The target is a HIT domain-containing protein from Alphaproteobacteria.

Target sequence: MPTPTPAYDPNNVFAKILRGEIPAERVCDSKHSFAFYDISPLAPIHVLVIPRGAYTDLHDFLSRASDEEILDFWKLVDKISAEQSLIPSGFRLVSNLGPDGGQEVPHFHVHLLGGRPLGPVLPSNR

Starting antibody Fv, with its heavy chain (HC) and light chain (LC) each numbered sequentially: VH: QVQLQESGPGLVKPSQTLSLTCSFSGFSLSTNGVWVGWIRQPSGKGLEWLAHIFGNDFKSYNPSLKSRLTISKDTSKNQVSLKITSVTAADTAVYFCAHLRIRINEQTYWGQGTLVTVSS VL: DIQMTQSTSSLSASVGDRVTITCRASQSIKGNLNWYQQKPGKAVKLLIYYADSLQSGVPSRFSGSGSGTDYTLTISSLQQEDFATYFCQQRDGFTFTFGQGTKLEIK

Here is the predicted structure of the unmutated complex.
């Protein structure tokens, strides 16, 4: 069932990073995508990969991005995982959508996490 | 080896502008994920952040002091400068510059500090 | 803005004592907290970053703990050289907030 795409807010923190208004520690970029280190890492490797285009979440990205943008994005994720030496040890990709997913920035992004054992997909009751 | 050295006037009269320079070595502001900041400490008191500058000229200021502060850089000389206008006795402090990383889990380095006294 | 509070401004202890220094944030900071040491006339030195990670070259008697709003710095066996003022510091993006400091005095 299609849901309305939320209006993209061009003043979100990732949009500002893409415009160079807020600094980020660059990891790698491509024609359609950009990757940078999370400022508050949850693992030894914590990289954020974002499209340059204005997509609010995974659903918006997959619904509206061109095939070239989608391919470019996932190839960049793979390139970074290899360059960060994560293929042998393993890693986790996370993308949050909406309130239940805990999305805090309304610009589509994937967390690339690795460099240590990451535990269960969800933590035990704390 | 990362090193930072502050220089300043030592003594400034009230209402004048205080100018400080941070000269550093062992890194460049063009380095990915590096920035330089200014922190001050009045005698016997706590630390107060003033401003930061990043290699792409992004700047961040303490909101309570923003109207009086100007931070700037000269990347080719490895220098960062801070100006504080309309100084009063409350601006008497040791002024530190610091090398900072954008990620919070990275090493930071501080200069030894320079004392500035505001007195007539 | 997030405020950082160190409720104890001065603490006296003897060499060999176990010492804890506390820091409270006005809202959850998710472990984005550093501890610094400053000795009189000396530069500020990072001890603990990200709540509980020990900085390289810092003695193992220093440790950090805490989550959410409440954080502690522990010195397991106080040494003469640990006489100093200790600050917690939180970073919200690119703005810094320091606690007011806790001066550790040796009896």
């Amino acid at each position: 069932m299609p849901t309305p795409t939320p209006a993209y807010d061009p003043n979100n923190v990732f949009a500002k990073i893409l415009r160079g208004e807020i600094p980020a520690e660059r990891v790698c970029d491509s024609k359609h995508s950009f990757a940078f280190y999370d400022i508050s890492p949850l693992a030894p490797i914590h990289v954020l990969v974002i499209p340059r285009g204005a997509y609010t979440d995974l659903h918006d990205f997959l619904s509206r991005a061109s095939d070239e943008e989608i391919l470019d994005f996932w190839k960049l994720v793979d390139k970074i995982s290899a360059e960060q030496s994560l293929i042998p040890s393993g890693f986790r990709l996370v993308s949050n959508l909406g309130p239940d997913g805990g999305q805090e920035v309304p610009h589509f992004h994937v967390h690339l996490l690795g460099g240590r054992p990451l535990g269960p997909v969800l933590p035990s009751n704390r | 080896q990362v090193q930072l050295q502050e220089s300043g006037p030592g003594l400034v009269k009230p209402s004048q502008t205080l100018s400080l320079t941070c000269s550093f070595s062992g890194f460049s502001l063009s380095t990915n994920g590096v920035w330089v900041g200014w922190i001050r400490q009045p005698s016997g008191k706590g630390l107060e952040w003033l401003a930061h500058i990043f290699g792409n000229d992004f700047k961040s200021y303490n909101p309570s002091l923003k109207s009086r502060l100007t931070i700037s850089k000269d990347t080719s000389k490895n220098q960062v400068s801070l100006k504080i206008t309309s100084v009063t006795a409350a601006d008497t402090a040791v002024y530190f510059c610091a090398h900072l990383r954008i990620r919070i889990n990275e090493q930071t380095y501080w200069g030894q500090g320079t004392l500035v006294t505001v007195s007539s | 803005d997030i405020q950082m509070t160190q409720s104890t401004s001065s603490l006296s202890a003897s060499v060999g004592d176990r010492v804890t220094i506390t820091c409270r944030a006005s809202q959850s900071i998710k472990g984005n907290l550093n501890w610094y040491q400053q000795k009189p006339g000396k530069a500020v030195k990072l001890l603990i970053y990200y709540a509980d990670s020990l900085q390289s070259g810092v003695p193992s008697r220093f440790s950090g703990s805490g989550s959410g709003t409440d954080y502690t710095l522990t010195i397991s066996s106080l040494q003469q050289e640990d006489f100093a003022t200790y600050f917690c510091q939180q970073r919200d993006g690119f703005t810094f907030t320091f606690g007011q400091g806790t001066k550790l005095e040796i009896k």

Every structure and effect described here is predicted, and none has been measured.

## Variant 1

Swapping HC F58V and LC R91L together is predicted to diminish binding sharply. In the starting design, the ring of HC F58 in CDR-H2 lies against target I22 and P23, while LC R91 in CDR-L3 only grazes target I39. Valine may be too short to replace that ring, but the variant cannot be placed reliably on the target, and either swap could be responsible. The start remains the working design.

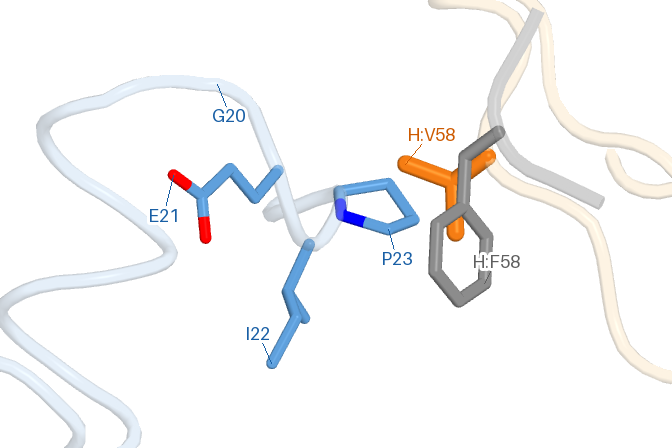
HC F58V near target G20 to P23, with the variant laid onto the earlier pose (old side chain gray, new one orange, target residues blue). These views use one predicted model apiece and draw its polar contacts as dashes; the description keeps to bonds found in a majority of the models.

## Variant 2

With HC W35F and HC I104Y, predicted affinity rises. Neither residue at HC 35 makes steady contact with the target. At HC 104 in CDR-H3, an isoleucine that skimmed target I39 becomes a tyrosine resting on target P41, a common pairing of aromatic and proline rings. Neighboring HC R103 also gains hydrogen bonds to target E25 and Y37. The two contributions cannot be separated, and both swaps enter the working design.

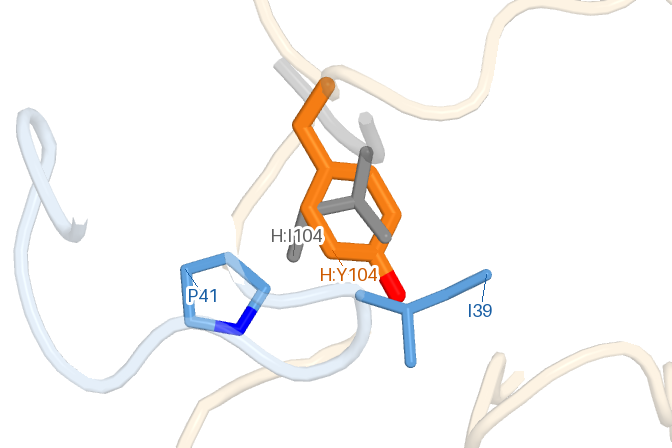
HC I104Y beside target I39 and P41, with the old binder laid onto the new pose.

## Variant 3

The variant carrying HC F54M and LC N32L is expected to be a much weaker binder. Methionine at HC 54 in CDR-H2 still meets target P23, but without a flat aromatic face. Leucine at LC 32 in CDR-L1 keeps contact with target S40 and adds P41, although it cannot hydrogen bond as asparagine can. Either chemical change could matter, and neither is kept.

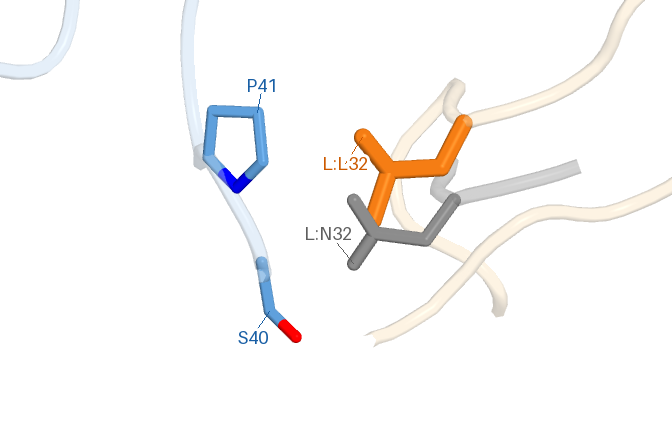
LC N32L with target S40 and P41.

## Variant 4

HC R103K, in CDR-H3, is predicted to boost binding. Lysine retains the backbone hydrogen bond to target E25 and still lies against target Y37, but gives up arginine's salt bridge to E25 and hydrogen bond to Y37. Meanwhile, LC N32 trades contact with target S40 for a hydrogen bond to the backbone of P41, and LC Y50 loses its packing against that proline. These mixed changes do not readily explain the gain. The working design takes the lysine.

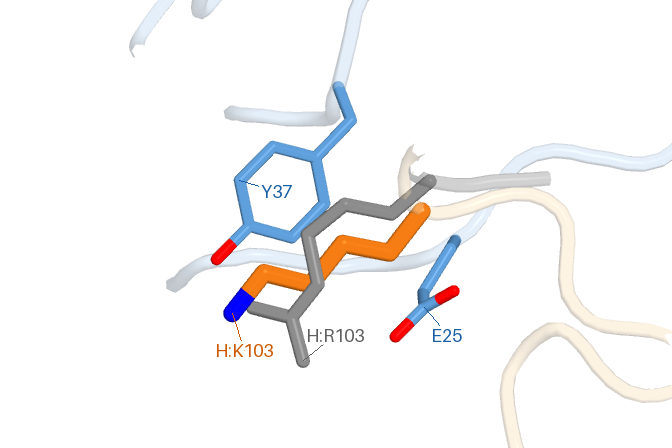
HC R103K with target E25 and Y37.

## Variant 5

After LC G93M, the modelled interaction gets weaker. The backbone of this CDR-L3 glycine hydrogen bonds to target S40, whereas methionine makes only glancing contact with target V13, I22 and I39. The bond from LC N32 to target P41 also disappears. A side chain here probably hinders the loop's close approach, so glycine stays.

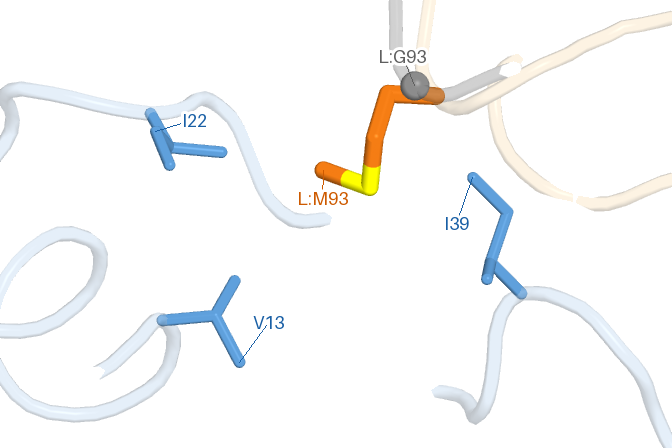
LC G93M near target V13, I22 and I39, with the old binder laid onto the new pose.

## Variant 6

Predicted affinity falls steeply with LC Y50V and LC G93V. LC Y50 in CDR-L2 covers target A43 and P44 and hydrogen bonds to the A43 backbone, while the smaller valine reaches only target P41. At LC 93, the bond to target S40 is again lost. A new salt bridge between LC D52 and target R116 evidently cannot compensate, and the pair is dropped.

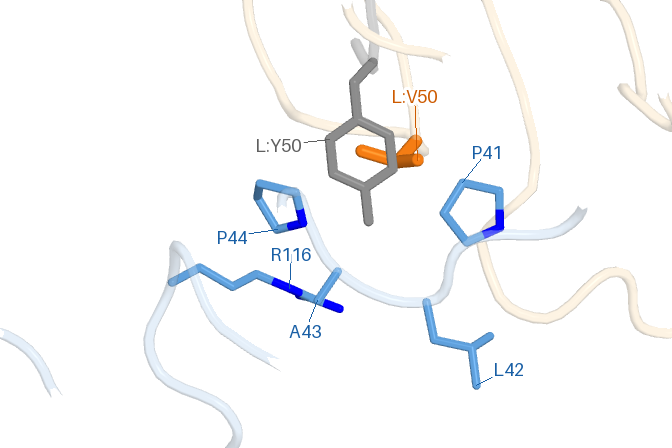
LC Y50V with target P41 to P44 and R116.

## Variant 7

The combination of LC N32I and LC G93Y underperforms in silico by a wide margin. The original residues hydrogen bond to target P41 and S40, respectively. Their replacements offer packing alone, isoleucine against target S40 and P41 and tyrosine against target I39. This stretch seems to need polar partners that extra bulk cannot replace. The working design is unchanged.

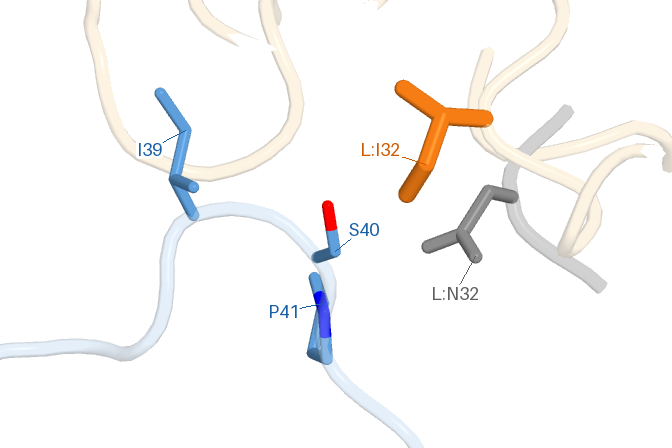
LC N32I with target I39, S40 and P41.

## Variant 8

HC N32K together with HC N56I is predicted to diminish binding greatly. Both asparagines hydrogen bond to the target backbone, HC N32 in CDR-H1 at R26 and HC N56 in CDR-H2 at G20. Lysine is longer and charged, and isoleucine has no polar group, so both bonds may be at risk. The variant yields no trustworthy placement to confirm this and is set aside.

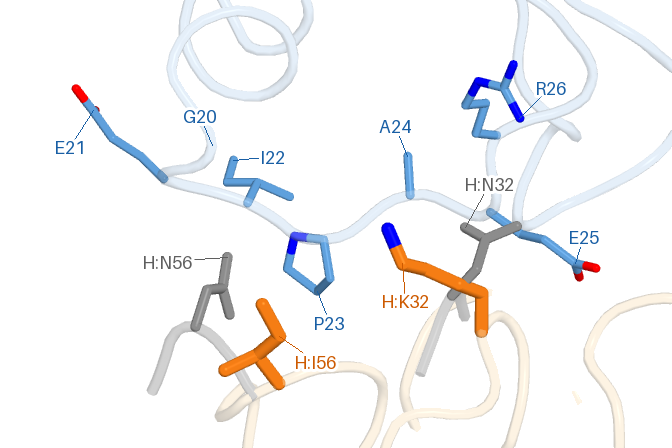
HC N32K and HC N56I with target G20 to R26.

## Variant 9

With HC N56I alone, the modelled interaction gets far weaker. The hydrogen bond to target G20 vanishes, and isoleucine finds no lasting contact. Some contacts form elsewhere, but HC F58 loses target I22 and LC F94 loses target P23. This suggests that the asparagine helps hold the neighboring rings in place, and it is retained.

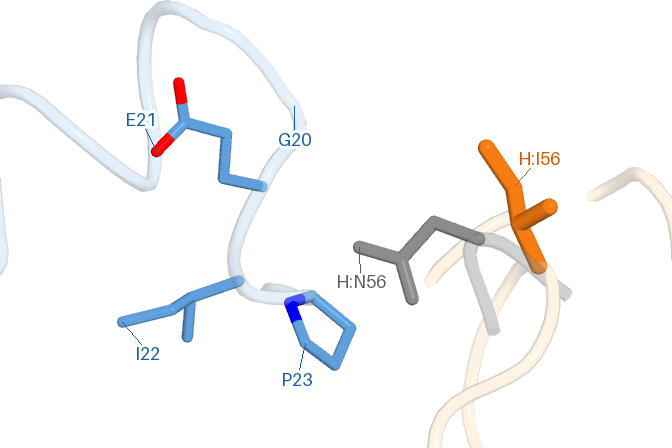
HC N56I with target G20 to P23.

## Variant 10

The LC R91V variant is expected to be a far weaker binder and is not kept. Arginine makes only marginal contact with target I39, yet with valine the binding arrangement becomes uncertain. So light a contact does not explain the loss. The arginine may support the surrounding loops, which would also fit variant 1 and cautions against blaming that result on HC F58V alone.

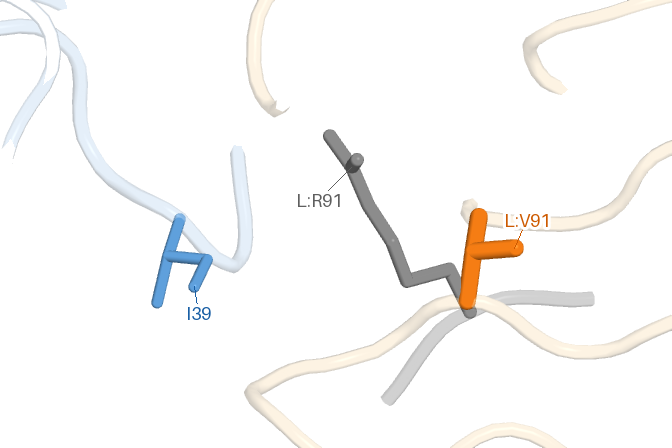
LC R91V beside target I39.

## Variant 11

Pairing HC G33D with HC N56T makes predicted affinity fall sharply. Threonine is polar, but it only brushes target P23 and misses the bond to G20. Aspartate at HC 33 in CDR-H1 sits at the edge of target E25, as glycine did, and may repel it. Adjacent HC N32 also loses its hold on target E25 and R26. Neither swap is carried forward.

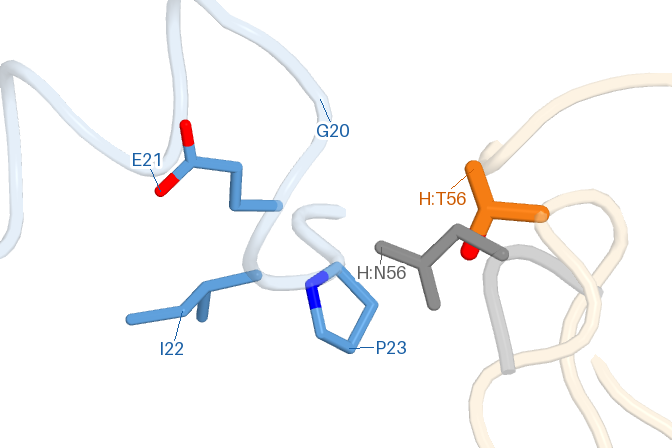
HC N56T with target G20 to P23.

## Variant 12

HC Y104L leaves predicted affinity about where it was. Leucine keeps the contact with target P41 and extends to P44, while LC Y50 picks up target L42. An aliphatic side chain apparently serves this proline-rich surface as well as an aromatic one. With no clear gain, the working design keeps tyrosine.

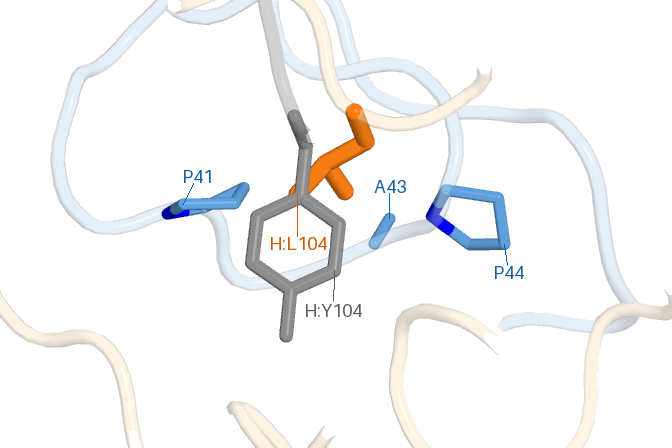
HC Y104L with target P41, A43 and P44.

## Variant 13

The variant with HC Y104I and LC G31M outperforms the working design in silico. Isoleucine, the starting residue at HC 104, now sits against both target P41 and P44. Methionine at LC 31 in CDR-L1 just reaches target R116, where glycine had no steady contact. In addition, LC Y50 regains target P41 and LC D92 hydrogen bonds to target S40. The benefit may come from better overall seating on this loop, though neither swap can be credited alone. Both are adopted.

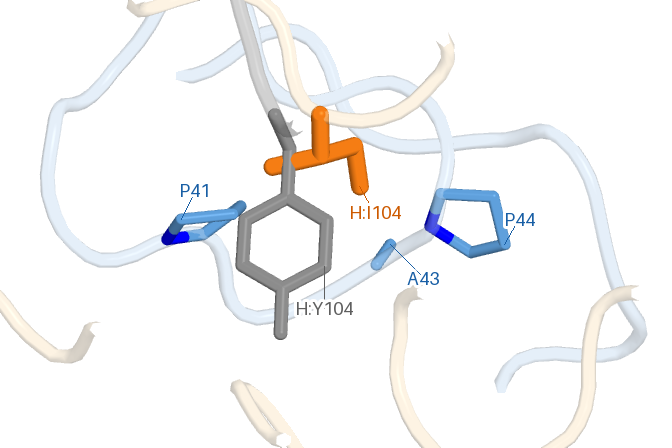
HC Y104I with target P41, A43 and P44.

## Variant 14

On its own, HC F54M is predicted to diminish binding severely. Methionine still contacts target P23, but HC F58 slips off target I22, and the hydrogen bonds from HC N56 to target G20 and from LC R91 to target I39 are lost. A rigid ring on the proline may position the binder in a way that a flexible chain cannot. Phenylalanine stays, and its removal could by itself account for variant 3.

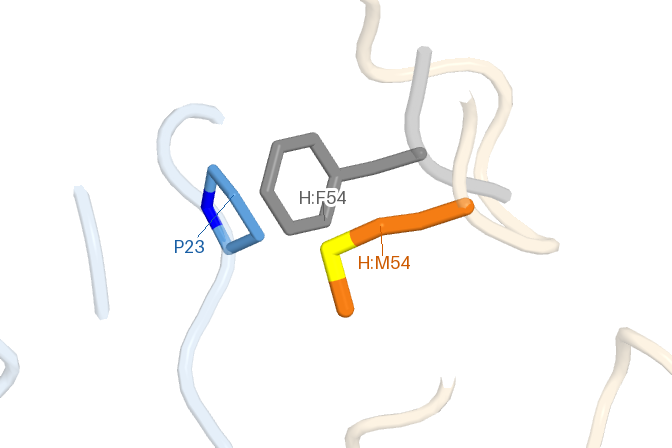
HC F54M beside target P23.

## Variant 15

When HC N32S is combined with LC N32R, the modelled interaction gets much weaker. Serine hydrogen bonds to the backbone of target A24 and R26 but lacks asparagine's packing against E25 and R26. Arginine bonds to the backbone of target S40 and P41, while other binder residues lose contacts with target I39, L42 and P44. Side-chain size therefore seems to matter even when hydrogen bonds remain. Both asparagines are kept.

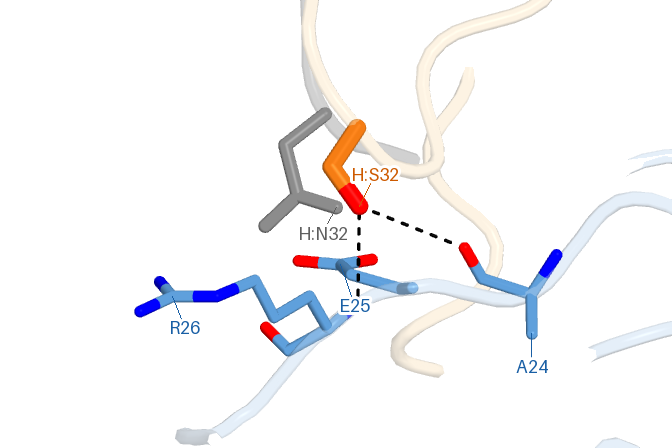
HC N32S with target A24, E25 and R26.

## Variant 16

LC Y50W performs on a par with the working design in silico. Tryptophan covers target P41, A43, P44 and R116 as tyrosine does, and adds packing against L42. Its hydrogen bond goes to the backbone of target P41, whereas tyrosine bonds to L42 and A43. Either large ring with a polar group appears suitable, and tyrosine remains.

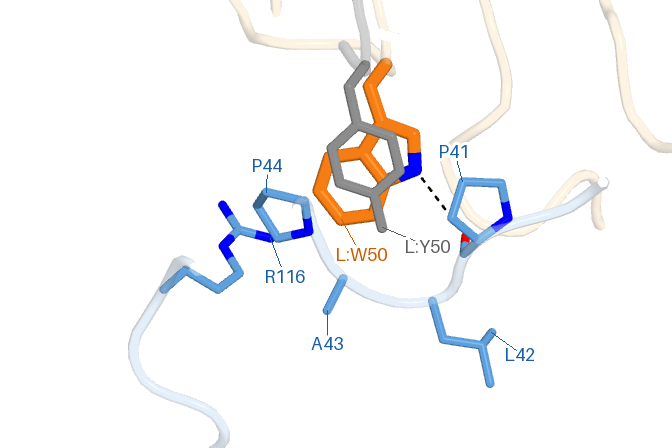
LC Y50W with target P41 to P44 and R116.

## Variant 17

With HC F54W, predicted affinity falls. Tryptophan lies against target P23 just as phenylalanine does, so the contacts do not explain the difference. The penalty is smaller than for methionine, suggesting that this site prefers an aromatic ring but accommodates the larger one less well. The swap is not adopted.

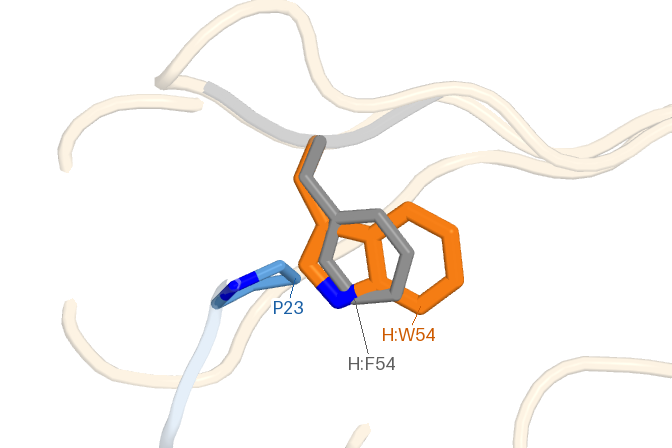
HC F54W beside target P23.

## The final design

The best design is variant 13, which is expected to be a much stronger binder than the start and has a confidently predicted interface. It carries HC W35F, HC R103K and LC G31M, with HC 104 back at isoleucine.

Final sequence: VH: QVQLQESGPGLVKPSQTLSLTCSFSGFSLSTNGVFVGWIRQPSGKGLEWLAHIFGNDFKSYNPSLKSRLTISKDTSKNQVSLKITSVTAADTAVYFCAHLRIKINEQTYWGQGTLVTVSS VL: DIQMTQSTSSLSASVGDRVTITCRASQSIKMNLNWYQQKPGKAVKLLIYYADSLQSGVPSRFSGSGSGTDYTLTISSLQQEDFATYFCQQRDGFTFTFGQGTKLEIK

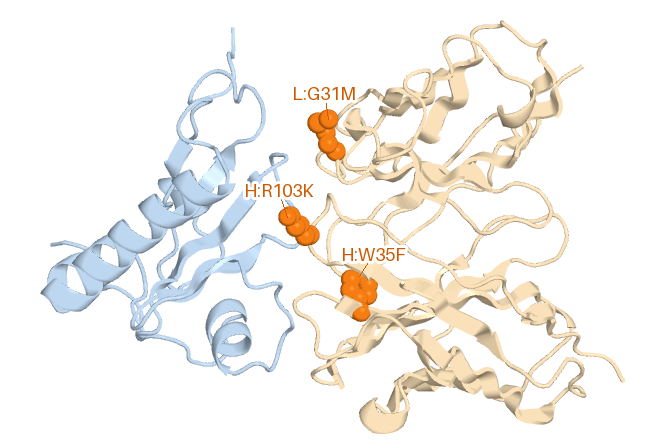
The final complex, with the target pale blue, the binder pale orange and the side chains that differ from the start as orange spheres.

## What the target wants

Along target G20 to R26, the predictions favor aromatic packing flanked by hydrogen bonds to the backbone. HC F54, HC F58 and LC F94 cover the nonpolar patch at target I22 and P23, while HC N56 and HC N32 bond on either side. The clearest evidence is for phenylalanine at HC 54 and asparagine at HC 56. HC R101 supplies the positive charge for target E25, HC I102 packs alongside, and lysine is preferred to arginine at HC 103.

Along target I39 to P44, they favor a hydrophobic side chain at HC 104, a large hydrogen-bonding aromatic at LC 50, glycine at LC 93 and arginine at LC 91. LC N32 and LC D92 add hydrogen bonds, and LC D52 pairs with nearby target R116.

The predictions argue against adding bulk at LC 93, putting methionine or tryptophan at HC 54, and replacing HC N56 or LC R91 with aliphatic residues. Across the site, they favor keeping the polar contacts over trading them for extra packing.